Fitting a minibinder to a cyclic nucleotide-binding domain

An exposed hydrophobic side chain gains from being covered, while a polar group resists losing its water unless it is offered a new partner. This site on a cyclic nucleotide-binding domain-containing protein mixes the two, and a 64-residue minibinder has to accommodate both. All structures and effects on binding described here are computed rather than measured.

Target: MDELFTYLLQFGSLNPRQLDLIASKATPLALPRDAYFLEAGQVSRRVGFLLEGVLRICYYNNQGQEITRNFIDEHHLTTNLRGLEDGLASAEYVQAVTDCRLLVFTKPDWDELAHTIVGWREMVHQMTTRHLHEKLARISPMVSQDATTRYREFLANYPQLANRIPLSYLASFLGMTQSSLSRIRRNIR

Starting binder: MSEDEKKGLKEFFAQLKEMARDRGESVDELERHLDKYLESDDMEEVLREIVKLLRRRNFDTLFL

Predicted complex (target, then binder):
């Protein structure tokens, strides 16, 4: 719970009564490796805060190939805003890469926080734009086209993930073959 | 906007265009928005506009 409060307080002020309300709405979830937090075609009905583990965002292209778009590490929120706000189905999956522990808010409880806590919607907006900005900053070295450089930038930007991700998921994320990634990893040692 | 931010924005939109192509959708809107954003000095406004674009186009990209 302290991890969630530390995260939220980066984006706004919350008094003890508001913190108690937030804590009363959060429910722990154990999500085993390979299990889905969100499946494509489902309308997102919950928001997760990742306490422990790694999640990934993935989808299937028109050739049936699985594409990994992003990884989510500890102390980040995970949700689908279209599902949560607009009631529309997700185009993507959110899947546990490792065993995960989350704090979960249902949509009704999340909506109650938004109606009850002054400034809640502005806090969520600031979370969203900050994380998009950080994502853009993490992507920028990827335009180099060189597979070795793309892997080195991943290590620099995600140092805590390097040995926690199956090679196939990482290769998909970096836009290279698993055999190329294996060779690069051996040569950088 | 810094050169690193511009590079990141270009790569991010390259990924969005690939998804649009995978879904049989036109990439023209994405290209027009990218060109506009690369000329902007207001990164906060660009980020707000990208969030709206992602929601409208059903790009599920706000997991962080």
């Amino acid at each position: 719970m302290d991890e969630l409060f530390t995260y939220l307080l980066q984006f706004g002020s919350l008094n003890p009564r508001q913190l108690d309300l937030i804590a009363s709405k959060a429910t722990p979830l154990a999500l085993p490796r390979d299990a889905y937090f969100l499946e494509a075609g489902q309308v997102s009905r919950r928001v997760g805060f990742l306490l422990e583990g790694v999640l990934r965002i993935c989808y299937y292209n028109n050739q049936g190939q699985e594409i990994t778009r992003n990884f989510i590490d500890e102390h980040h929120l995970t949700t689908n805003l279209r599902g949560l706000e607009d009631g529309l189905a997700s185009a993507e999956y959110v899947q546990a890469v490792t065993d995960c522990r989350l704090l979960v808010f249902t949509k009704p409880d999340w909506d109650e926080l938004a109606h009850t806590i002054v400034g809640w919607r502005e806090m969520v907006h600031q979370m969203t734009t900050r994380h998009l900005h950080e994502k853009l900053a993490r992507i920028s070295p990827m335009v180099s086209q060189d597979a070795t450089t793309r892997y080195r930038e991943f290590l620099a930007n995600y140092p805590q993930l390097a040995n926690r991700i199956p090679l196939s998921y990482l290769a998909s994320f970096l836009g290279m073959t698993q055999s190329s990634l294996s060779r690069i990893r051996r040569n950088i040692r | 906007m810094s050169e690193d931010e511009k590079k990141g924005l270009k790569e991010f939109f390259a990924q969005l265009k690939e998804m649009a192509r995978d879904r049989g959708e036109s990439v023209d809107e994405l290209e027009r928005h990218l060109d506009k954003y690369l000329e902007s000095d207001d990164m906060e406004e660009v980020l707000r506009e990208i969030v709206k674009l992602l929601r409208r186009r059903n790009f599920d990209t706000l997991f962080l």

1. Changing E to A at position 11 and I to D at position 50 makes predicted affinity far lower. Binder E11 originally rests against target I139, M142 and V143, and binder I50 against target L132. The variant has no reliable bound structure; placing a charge beside that leucine is one plausible cost.

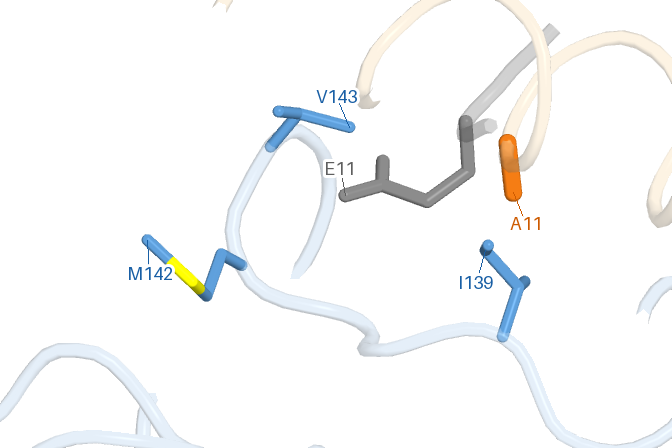
E to A at position 11 beside target I139, M142 and V143, with the old side chain gray, the new one orange and target residues blue. Only one of the repeated predictions is pictured each time, with dashes for its possible hydrogen bonds; a bond that most other predictions lack is treated as absent in the text.

2. With L to I at position 47 and N to Q at position 58, predicted affinity is much lower. Residue 47 still meets target T129, L132 and H133, while residue 58 moves its hydrogen bond from target R82 to D86. Either the altered branching or the longer amide could be responsible.

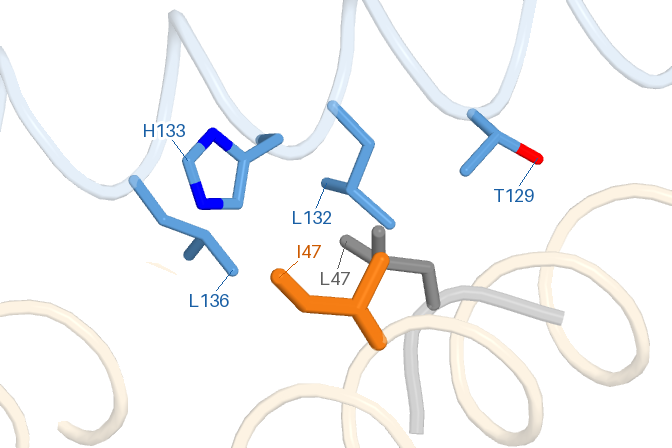
L to I at position 47, with target T129, L132, H133 and L136.

3. L to F at position 16 lowers predicted affinity. This first-helix leucine has no consistent target partner, whereas the ring reaches target R69. The added contact does not explain the decline.

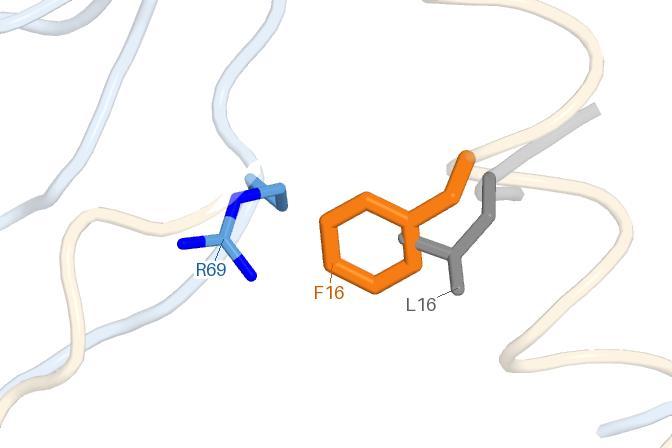
L to F at position 16, with target R69.

4. V to K at position 51 gives higher predicted affinity and becomes the working design. Valine, on the third helix, simply leans on target T128. Lysine keeps that contact and hydrogen bonds to target H125, T128 and T129, including the H125 backbone. Its reach and terminal amine appear to suit this polar patch.

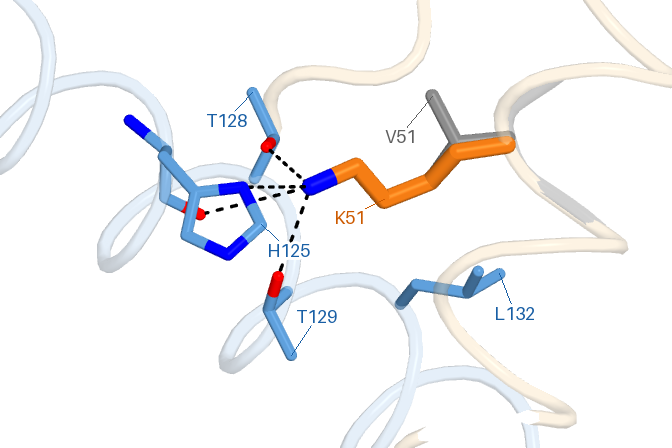
V to K at position 51, with target H125, T128 and T129.

5. For E to D at position 11 with N to S at position 58, predicted affinity is far lower. Either acid at 11 only grazes the target. Serine retains the hydrogen bond to target R82 but loses asparagine's packing there and its bond to the target A89 backbone, so it may be too short.

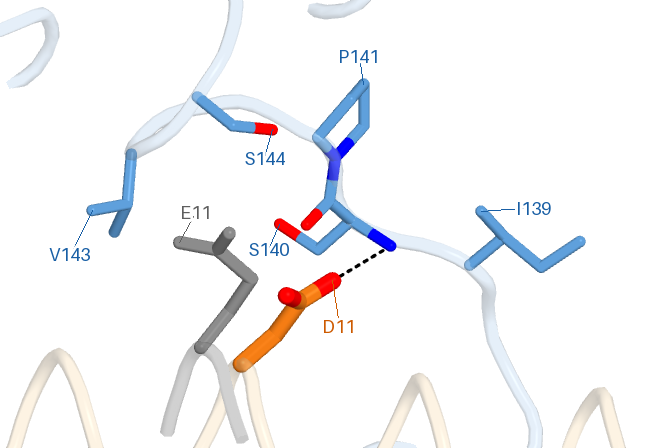
E to D at position 11, with target I139, S140, V143 and S144.

6. F to D at position 12 and M to K at position 19 leave predicted affinity sharply lower. Binder F12 covers target L132, K135, L136 and I139, and binder M19 lies against target Y59 and R69. The variant cannot be placed reliably, but an acid among leucines and a lysine near arginine both look unfavorable.

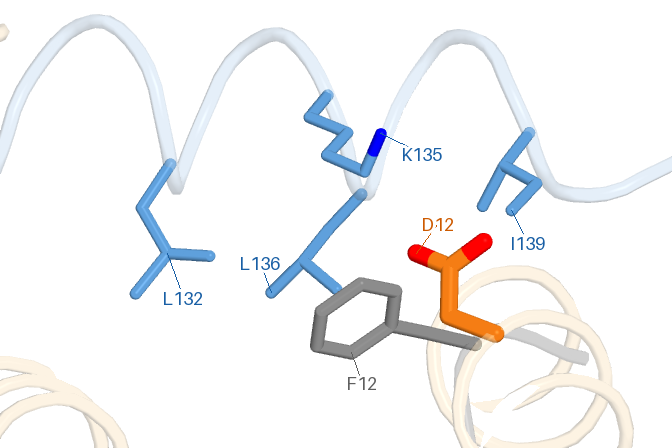
F to D at position 12, overlaid on the earlier design's pose, with target L132, K135, L136 and I139.

7. Pairing E to F at position 11 with L to Q at position 62 yields higher predicted affinity, and both changes are kept. The old side chains hardly reach the target. Phenylalanine now settles against the hydrophobic target residues I139 and M142. Glutamine, in the binder's tail loop, contacts target I57 and V94 and hydrogen bonds to target T78 and the T79 backbone. Either change could account for the gain.

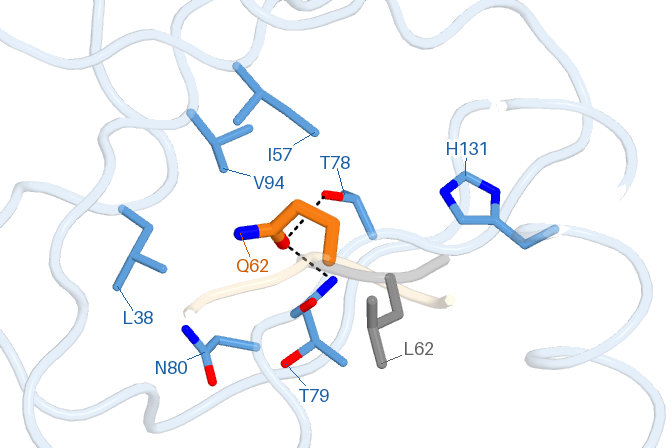
L to Q at position 62, with target I57, T78, T79 and V94.

8. After D to E at position 4 and L to I at position 64, predicted affinity is higher, and both join the working design. Residue 4 goes from brushing target S140 to resting on A137. Residue 64 trades glancing contact with target T128 and H131 for packing against H131 and L132. Neighboring binder F63 gains contacts with target W110 and M127 and a backbone hydrogen bond to T79, so a better-seated tail may contribute.

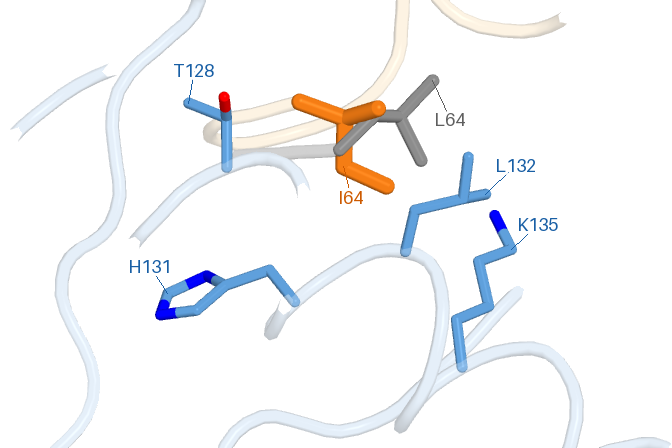
L to I at position 64, with target T128, H131 and L132.

9. K to S at position 51, alone, makes predicted affinity much lower. The hydrogen bonds to target H125, T128 and T129 vanish, and serine only skims target T128 and L132. Polarity without length seems insufficient here.

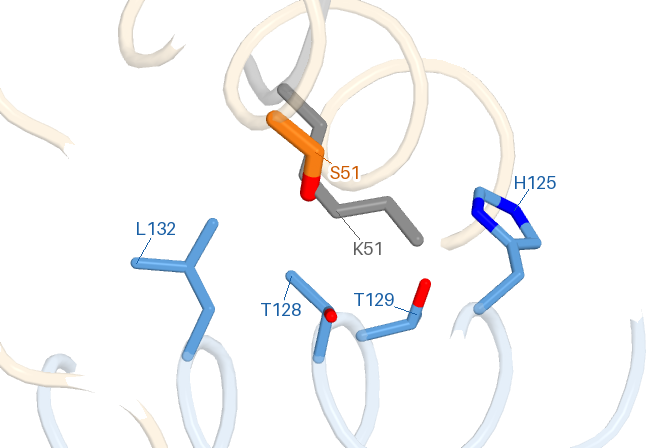
K to S at position 51, with target H125, T128, T129 and L132.

10. The variant with K to F at position 7 and K to R at position 51 has far lower predicted affinity. Residue 7 touches target S140 and V143 either way. Arginine bonds to target T128 but loses H125 and T129, suggesting that its broad, flat tip fits less well than an amine, although position 7 may also matter.

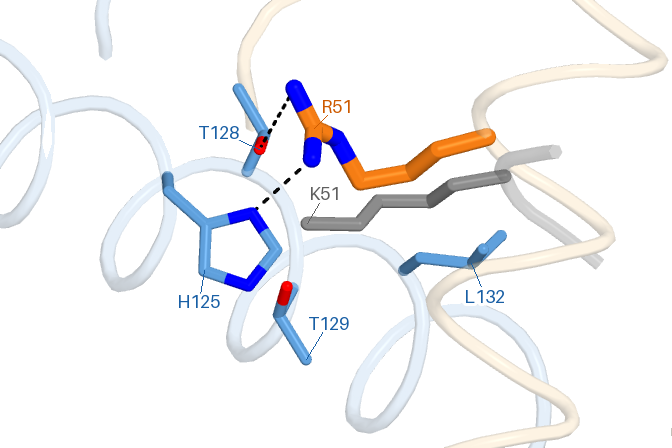
K to R at position 51, with target H125, T128 and T129.

11. E to L at position 4 plus L to G at position 47 lowers predicted affinity greatly. Residue 4 keeps target A137 and adds S140, but glycine gives up leucine's packing on target T129, L132 and H133, retaining only faint contact with L132. The resulting gap and glycine's tendency to loosen helices are likely costs.

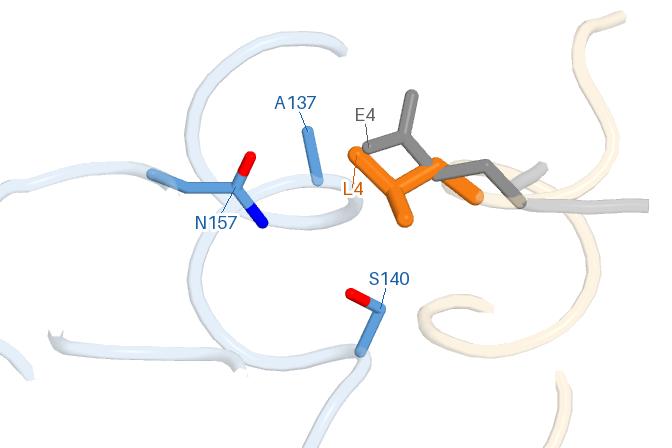
E to L at position 4, with target A137 and S140.

12. With F to I at position 11 and R to N at position 48, predicted affinity is far lower. Isoleucine keeps target I139 but exchanges M142 for S140 and V143. Asparagine scarcely reaches target H125, where the longer arginine rests. Either lost contact could matter.

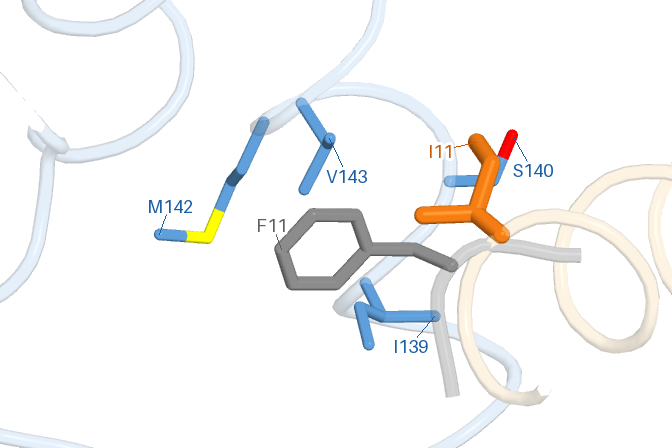
F to I at position 11, with target I139, S140, M142 and V143.

13. Combining L to I at position 9 with F to I at position 11 gives much lower predicted affinity. Residue 9 largely withdraws from target L136, and residue 11 again loses target M142. The repetition hints that the ring matters, though neither variant isolates it.

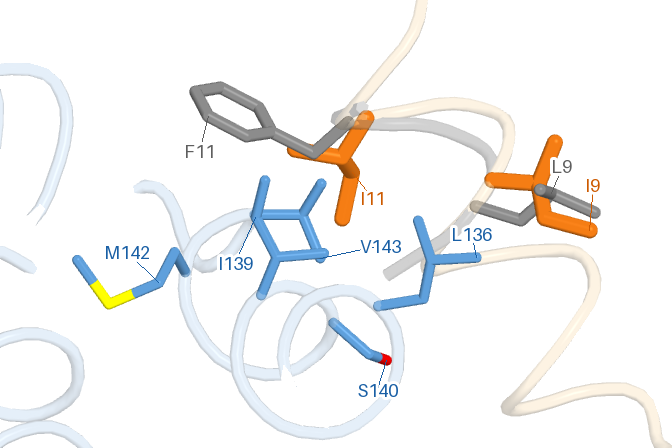
L to I at position 9 and F to I at position 11, with target L136, I139 and M142.

14. F to L at both positions 11 and 63 leaves predicted affinity far lower. Residue 11 shifts from target I139 and M142 to S140 and V143. Residue 63 keeps target L81 and T128 and adds L132, but loses L77, W110, M127, H131 and T79, including the backbone bond. Leucine probably cannot fill the space that the ring occupies.

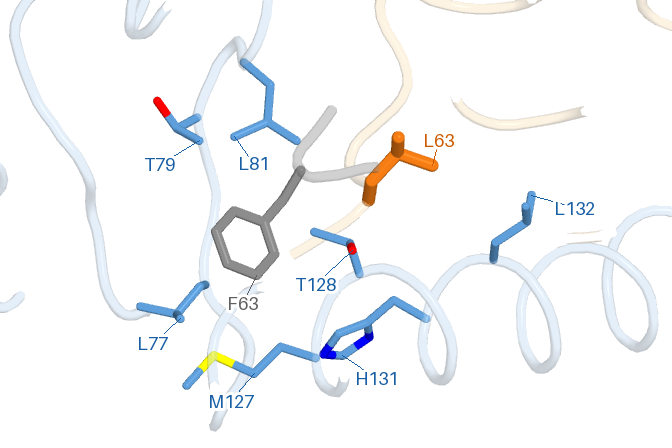
F to L at position 63, with target L77, T79, L81, M127 and H131.

15. For Q to R at position 62, predicted affinity is much lower. In the working design, glutamine lies against target I57 and V94 and bonds to target T78 and the N80 backbone. Arginine makes only marginal contacts, including with target R69 and K135. Its bulk, or those nearby positive charges, may prevent it from settling.

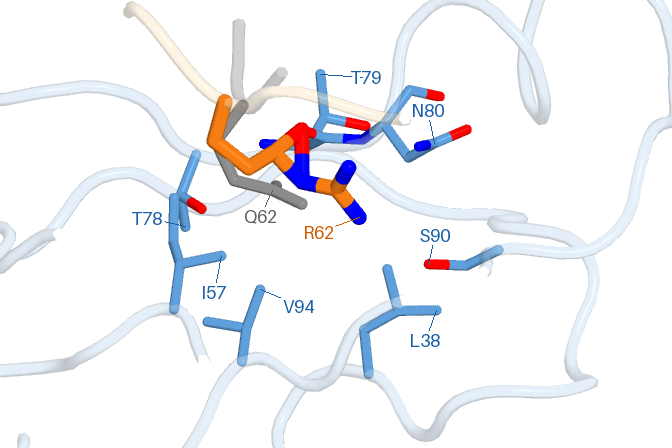
Q to R at position 62, with target I57, T78, N80 and V94.

The best design is variant 8, with far higher predicted affinity than the start. It carries D to E at position 4, E to F at 11, V to K at 51, L to Q at 62 and L to I at 64.

Final binder: MSEEEKKGLKFFFAQLKEMARDRGESVDELERHLDKYLESDDMEEVLREIKKLLRRRNFDTQFI

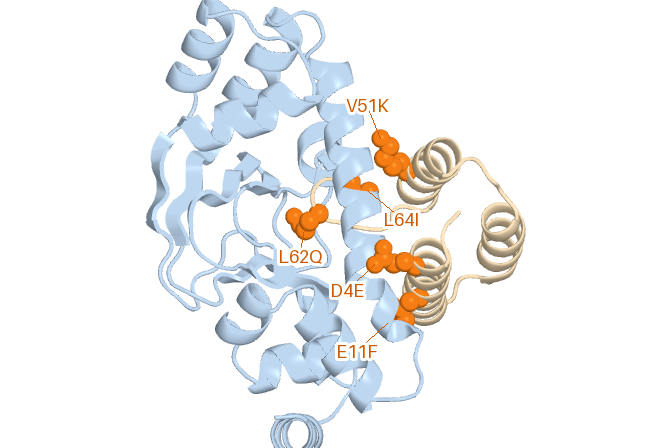
The final complex, with the target pale blue, the binder pale orange and side chains that differ from the start as orange spheres.

The predictions favor hydrophobic cover for the target stretch from L132 to M142, supplied by binder F11, F12, L9, L47 and I50. In the binder's tail they favor an aromatic ring at 63 and isoleucine at 64, with asparagine at 58 facing target R82. These preferences come from paired changes, so each is tentative.

The clearest evidence concerns the binder's polar positions: lysine at 51 to reach target H125, T128 and T129, and a neutral glutamine at 62 to bond near target T78. The predictions argue against shortening the side chain at 51, putting arginine at 62 or adding a ring at 16. Less directly, they also disfavor arginine at 51, acids at 12 and 50, glycine at 47 and smaller replacements for the interface rings.